User: The target is a VOC domain-containing protein from Actinomycetes.

Target sequence: MTIFSKTSDRPGAKMVIMSDEQFLSVTPYLRYPDGDAAVEWLIRVLGFGPARVSRDGDGHWYEGDIAVGSARIAIGGGLTRPRSGYLIIGVPDADAVYRRIRDAGVEVDEPQDKPYGPRTVSVTDPWGTTWDFWQGEADY

Starting minibinder sequence: MRRFPKVEKFSMIIYEDEEGQRKAQFIFQYEGGTIIHLIIPLEPDETDDEVLDMVREMLRFARRFQ

This is the structural model for those sequences.
Amino acid sequence: MTIFSKTSDRPGAKMVIMSDEQFLSVTPYLRYPDGDAAVEWLIRVLGFGPARVSRDGDGHWYEGDIAVGSARIAIGGGLTRPRSGYLIIGVPDADAVYRRIRDAGVEVDEPQDKPYGPRTVSVTDPWGTTWDFWQGEADY
Amino acid sequence: MRRFPKVEKFSMIIYEDEEGQRKAQFIFQYEGGTIIHLIIPLEPDETDDEVLDMVREMLRFARRFQ
């Protein structure tokens, strides 16, 4: 595995670019206080899944992951310090995402056409992570 | 069967936003077209090395599920 560090065009920024052969195993990783509760909510409200869960010898959550379209996100349990995340996920139909969240009984604002290009819908999970679904890309 | 989908490109940017909040932004471009951005606000005293530890965890996690 080789990690390269490159200074980006943005002042004070540092960018890491890795080859696709070396990135086969890298995955987004989110930690939640209760992995079972997080997976249940993500499946029910956002329609993610299927999930895979590993447990320790006492049956407690050890680690898991969940499908998101053609991607997969790793889920850790046992987080004792709050840390909010913000995810942007490309989707083909933001209105369908909105309807699913609303139908799950979760408060969500209607999708918005953003001035920078995409139609988006955003929801914050019970643990402080915001999920921002984008139909389309930002204009520059 | 692959345990995790192939990531074609991974990028990480550590930056300070217009309000002075340091952030790490991770961009995952997958085979199949899905792109995920994960943006994490950093504590004022979190170093670049501690952010790189987040990347190492993302790599180690996938190894455990090989």

All structures and outcomes here are computed predictions, untested by experiment.

What does F4→D + M58→L do to the binder?

Advisor: The modelled interface deteriorates sharply. In the parent sequence, loop residue F4 lies against target T27, D65 and R72, and helix residue M58 against target T27 and P28. The variant has no reliable placement. Aspartate may be unwelcome beside the target's acidic D65, but either substitution could be responsible.

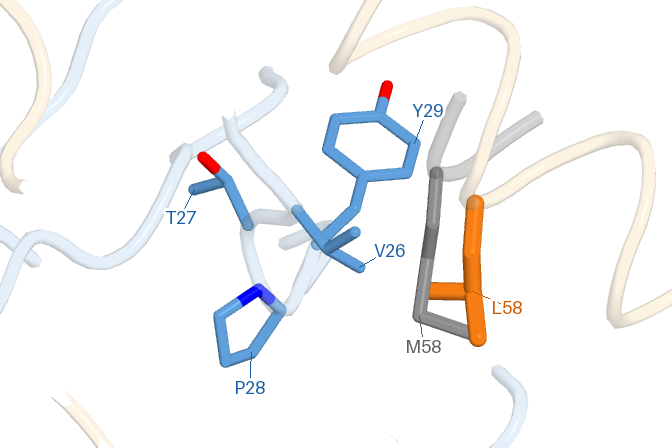
Binder M58→L near target T27 and P28, with old side chains gray, new ones orange and target residues blue. Throughout, dashed lines are the polar contacts of just the one model drawn; the description keeps to bonds found in a majority of the models.

User: What about I39→W + A62→H + F65→N?

Advisor: It is predicted to bind worse. Strand residue W39 adds contact with target I88, while on the helix H62 hydrogen-bonds to target S25 and T27, and N65 to target E63. Binder I36 and L59 lose their contacts with target P28 and M1, which may outweigh those gains. The parent sequence stays.

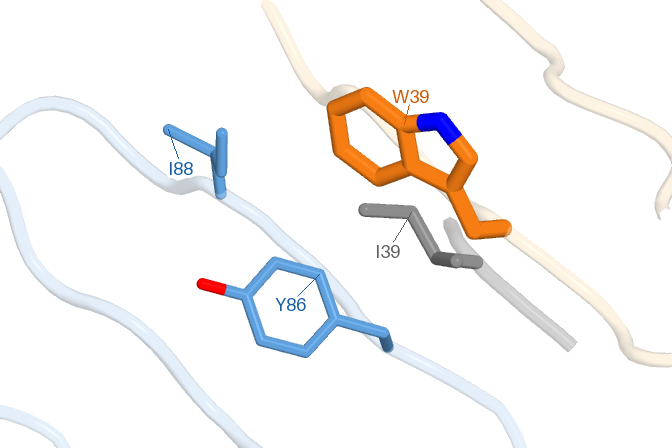
Binder I39→W beside target Y86 and I88.

User: And K6→I + F65→K?

Advisor: The modelled interface improves, making this the parent sequence. The contacts hardly explain why: loop residue I6 only grazes target L24, which K6 rested against, and K65 has no steady partner. Lysine may suit the surroundings of the target's acidic E63 better than phenylalanine did.

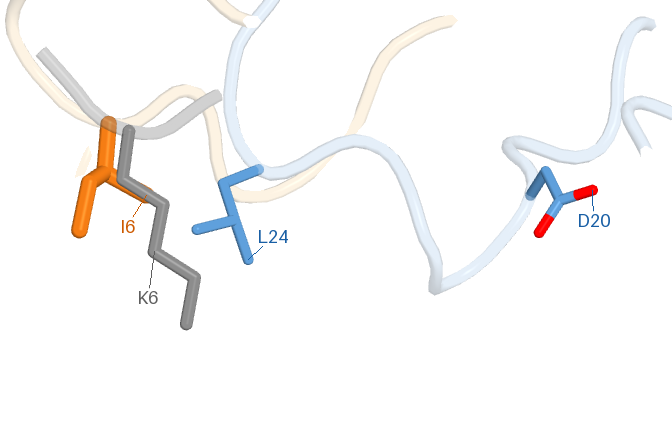
Binder K6→I near target D20 and L24.

User: How does M12→A fare?

Advisor: It outperforms in silico and is carried forward. M12, on the binder's first strand, leaned on target I17. A12 instead forms backbone hydrogen bonds with target V16 and I17, and binder I14 pairs with target K14. The smaller side chain probably lets the strands draw together.

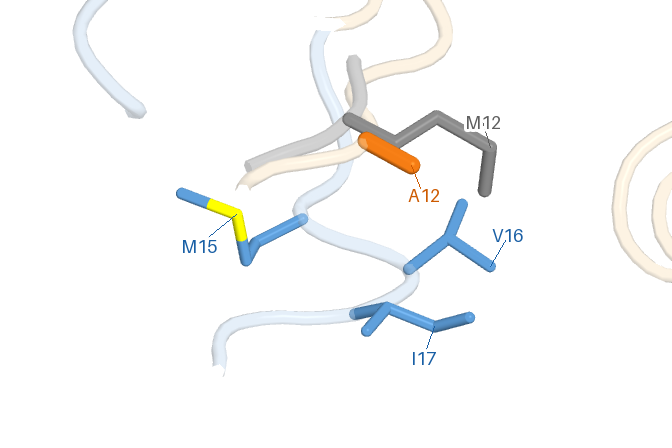
Binder M12→A beside target M15, V16 and I17.

User: What happens with P5→S + S11→W + R64→K?

Advisor: The variant is predicted to bind far worse, and no dependable pose emerges. Binder P5 sat against target A71 and R72, S11 skimmed target I17 and M18, and R64 formed a salt bridge with target E63. A looser loop or a crowded strand could be the cause.

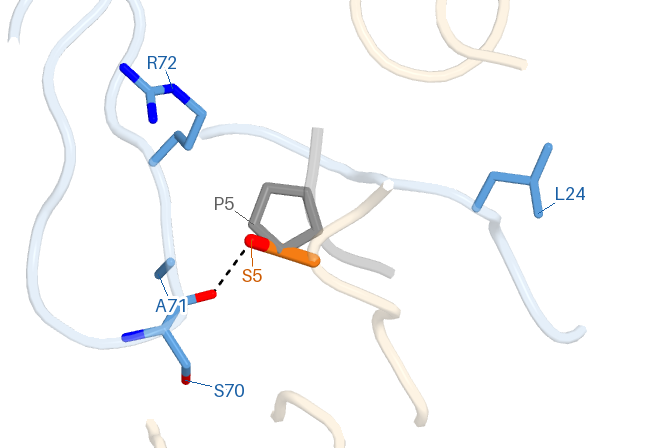
Binder P5→S near target S70, A71 and R72.

User: And I39→A + P41→F + L52→R?

Advisor: The modelled interaction gets much weaker. On the binder's third strand, A39 stays paired with target Y86, and F41 pairs with target S84 where P41 bonded to R83. Helix residue 52 leaves target I17 for target F4, plausibly because charged arginine fits poorly where leucine met a hydrophobic partner.

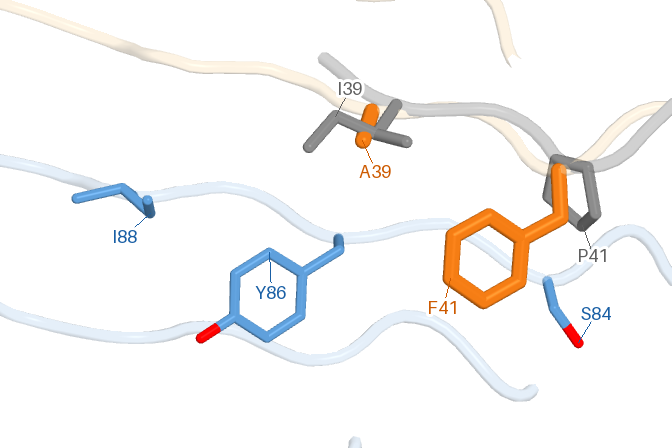
Binder P41→F + I39→A with target S84, Y86 and I88.

User: What does F10→M + I39→V give?

Advisor: It is predicted to destabilize the complex severely, leaving the binding position uncertain. Binder F10 touched target I17 and V26, and I39 lay along target Y86. Both replacements remain hydrophobic, so shape or size may matter.

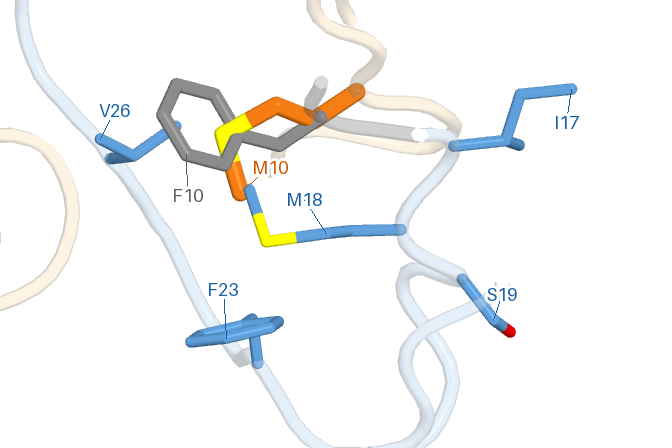
Binder F10→M near target I17, F23 and V26.

User: How about R2→Q + F4→L + L38→F?

Advisor: This underperforms in silico. Position 2 loses its salt bridge to target D65, and L4 keeps only target R72 among the ring's partners. Strand residue F38 reaches beyond target L87 to P28, Y29 and L30, but binder M58 loses its backbone bond to target T27.

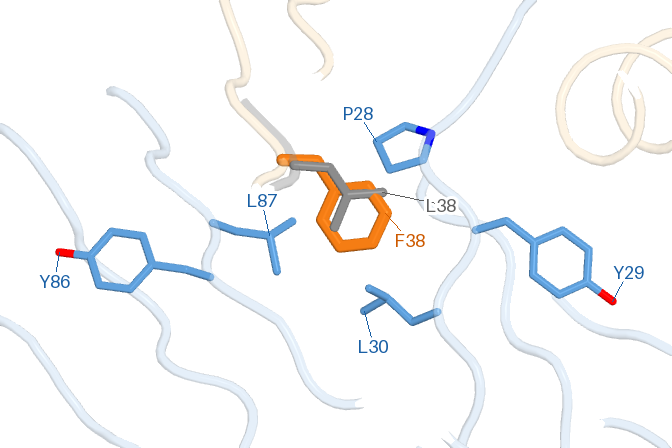
Binder L38→F among target P28, Y29, L30 and L87.

User: And K9→R + H37→N + M54→F?

Advisor: The variant is predicted to bind better and becomes the parent sequence. On the binder's strands, R9 remains peripheral and N37 preserves the pairing with target I88. Helix residue M54 only brushed target R83, whereas F54 meets target Y29, as M58 now does. That aromatic contact is a plausible contributor, though it is not isolated.

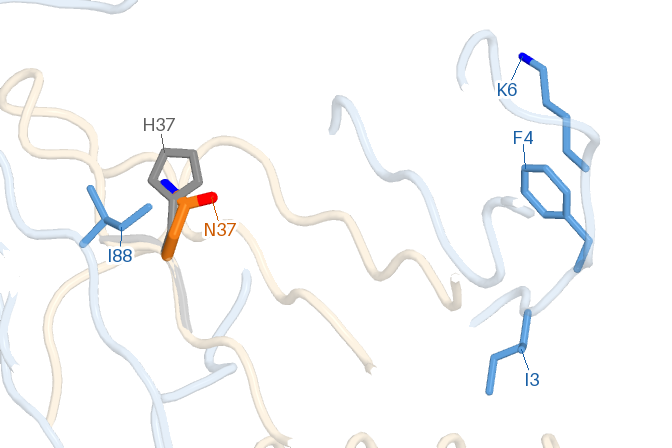
Binder H37→N near target I3, F4 and I88.

User: What does L38→W do?

Advisor: The modelled interface deteriorates greatly. Leucine touched only target L87, while tryptophan also reaches P28, Y29 and L30. Binder M58 meanwhile loses its backbone bond to target T27 and its contact with Y29, suggesting that the bulky ring disturbs how the helix sits.

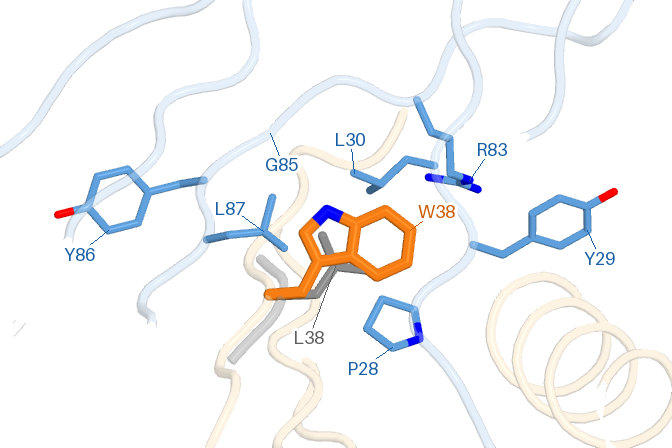
Binder L38→W among target P28, Y29, L30 and L87.

User: What about P5→F + F10→Y + E46→D + R64→F?

Advisor: Predicted binding is far worse, with no trustworthy pose. The substitutions remove the proline beside target A71, add a hydroxyl to the ring near target I17 and V26, shorten the acid bridging to target R83, and delete the charge facing target E63. Their effects cannot be separated.

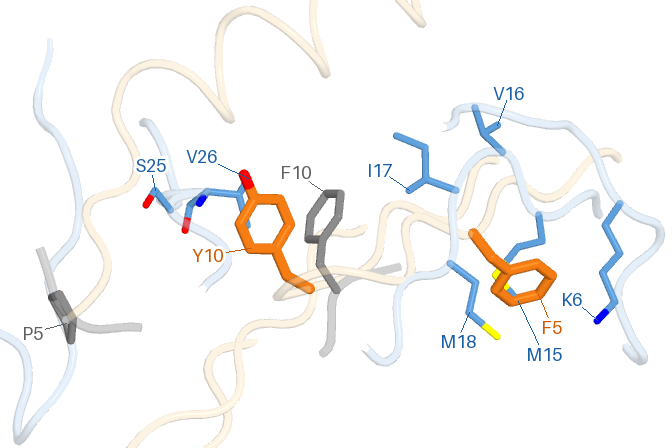
Binder P5→F + F10→Y, overlaid on the parent sequence's pose, with target I17, S25 and V26.

User: And R3→N + I40→Y + A62→G?

Advisor: The modelled interaction gets weaker. N3 keeps the backbone bond to target R52, Y40 extends from target R83 to S84 and G85, and G62 bonds to the backbone of target L24 and S25. However, the binder shifts, separating A12 from target I17 and F54 from target Y29, which may be the cost.

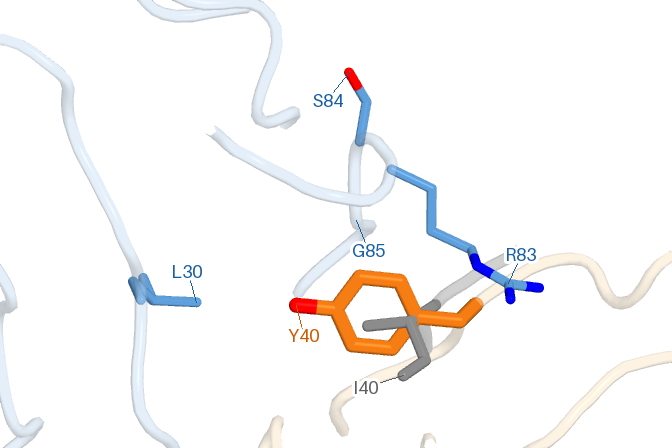
Binder I40→Y beside target R83, S84 and G85.

User: How does Y30→F + L38→W + F61→Y do?

Advisor: It is predicted to destabilize the complex. Strand residue F30 adds target P28 to its contact with A71, and helix residue Y61 trades target Y29 for E63. W38 again reaches target P28 through L30 while binder M58 loses its bond to target T27, so tryptophan is the likeliest liability.

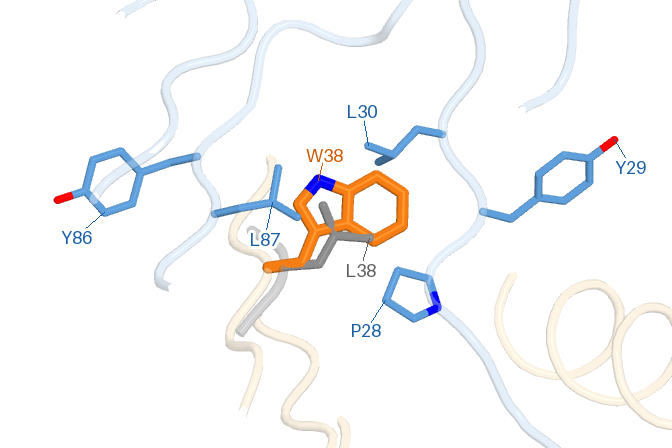
Binder L38→W near target P28, Y29, L30 and Y86.

User: And Y30→F + I35→V?

Advisor: The pair underperforms in silico. F30 again gains target P28, and V35 forms a backbone bond with target G90, which I35 only skimmed. These contacts do not account for the decline.

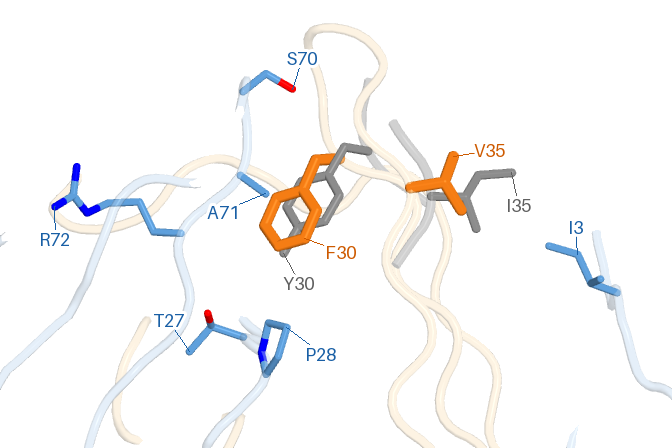
Binder Y30→F + I35→V with target P28, S70 and A71.

User: What comes of P5→Q + Y15→I + A62→N?

Advisor: The modelled interaction gets far weaker. Q5 retains target A71 and R72, and N62 hydrogen-bonds to target L24 and S25, but strand residue I15 loses the tyrosine's contacts with target R10 and A13. The pose moves and binder F4 leaves target T27 and D65, suggesting a dislodged N-terminal loop.

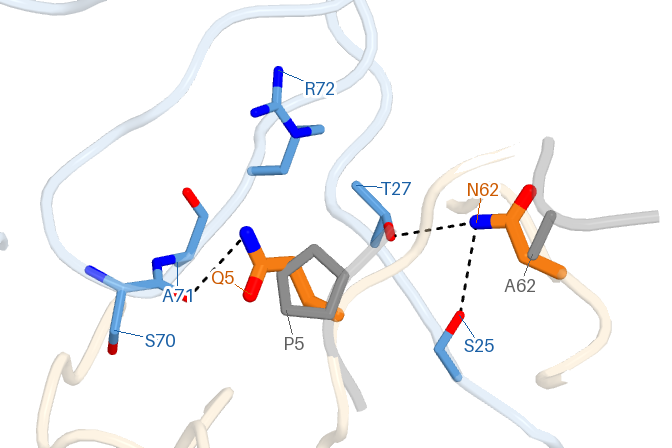
Binder P5→Q + A62→N with target S25, A71 and R72.

User: What about Y30→F + I35→V + L59→I + F61→Y?

Advisor: This is predicted to stabilize the complex and becomes the parent sequence. F30 and V35 make the same contacts as when that pair underperformed, so the difference points to the helix substitutions. I59 adds target I3 to M1 and V26. Y61 leaves target Y29, lies against T27, E63, D65 and A74, and hydrogen-bonds to G64 and D65. Its hydroxyl seems suited to this polar patch, although those bonds were absent in the variant with W38.

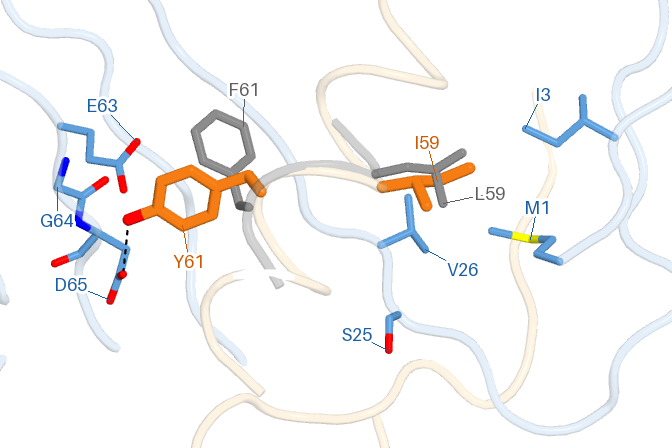
Binder F61→Y + L59→I with target M1, I3, G64 and D65.

User: And F28→N + F30→M + G33→L + E57→M?

Advisor: The modelled interface deteriorates drastically, and the binder cannot be placed reliably. F28 and F30, on its second strand, covered target V26 through P28 and A71. G33 lay near target S70, and E57 against target Y29. Losing both rings may strip the hydrophobic center, though the other substitutions could contribute.

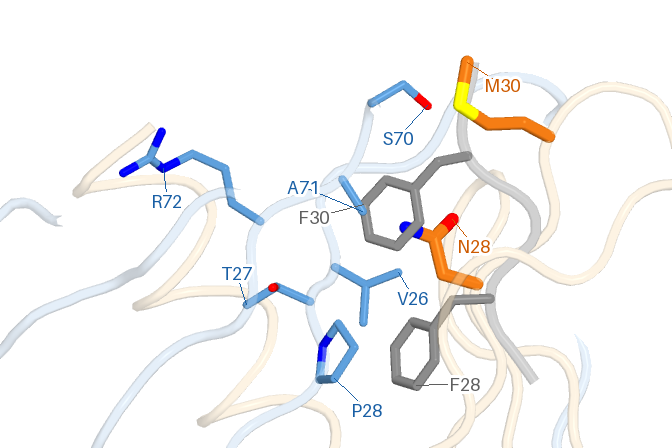
Binder F30→M + F28→N, overlaid on the parent sequence's pose, with target V26, P28 and A71.

User: What does N37→F do?

Advisor: Predicted binding is essentially unchanged, so the parent sequence stays. Both residues touch target I88 and pair with its backbone, which suggests that the main chain matters more than the side chain here.

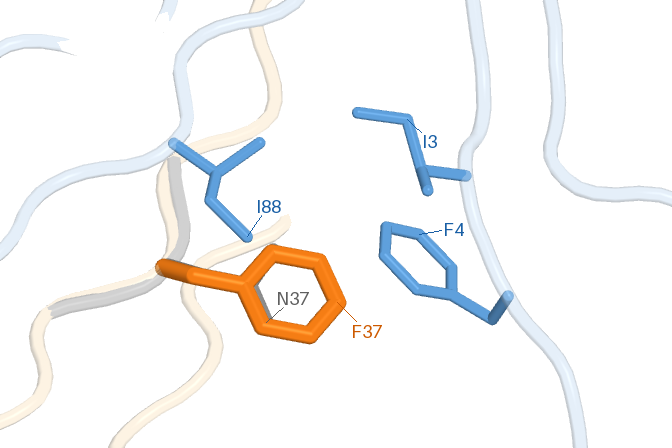
Binder N37→F near target I3, F4 and I88.

User: Which design is best overall?

Advisor: The one carrying K6→I + K9→R + M12→A + Y30→F + I35→V + H37→N + M54→F + L59→I + F61→Y + F65→K. It far outperforms the start in silico, with a confidently modelled interface.

Final sequence: MRRFPIVERFSAIIYEDEEGQRKAQFIFQFEGGTVINLIIPLEPDETDDEVLDFVREMIRYARRKQ

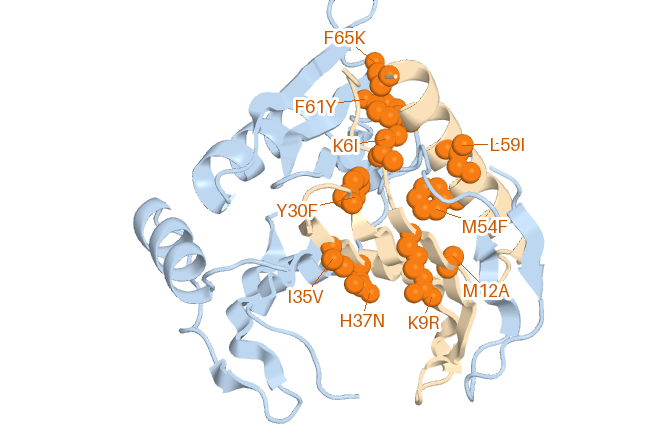
The final complex, with the target pale blue, the binder pale orange and substituted side chains as orange spheres.

User: What does this target want from a binder?

Advisor: The predictions favor backbone pairing along two target strands. Binder positions 12 and 14 pair with target K14 through I17, helped by a small alanine at 12. Positions 35, 37 and 39 pair with target G90, I88 and Y86, and 37 tolerates either asparagine or phenylalanine.

They also favor hydrophobic cover over target V26 through Y29, supplied by binder F10, F28, F30, F54, M58 and I59. At the polar edges, the best design sets Y61 against target G64 and D65, basic R64 and K65 against target E63, and acidic E43 and E46 against target R81 and R83.

The clearest thing to avoid is a bulky ring at binder position 38, where leucine fares best. Every variant replacing binder F4, P5, F10, I39 or A62 also underperforms, though always alongside other substitutions. Added contacts often accompany a weaker modelled interaction when existing ones are displaced.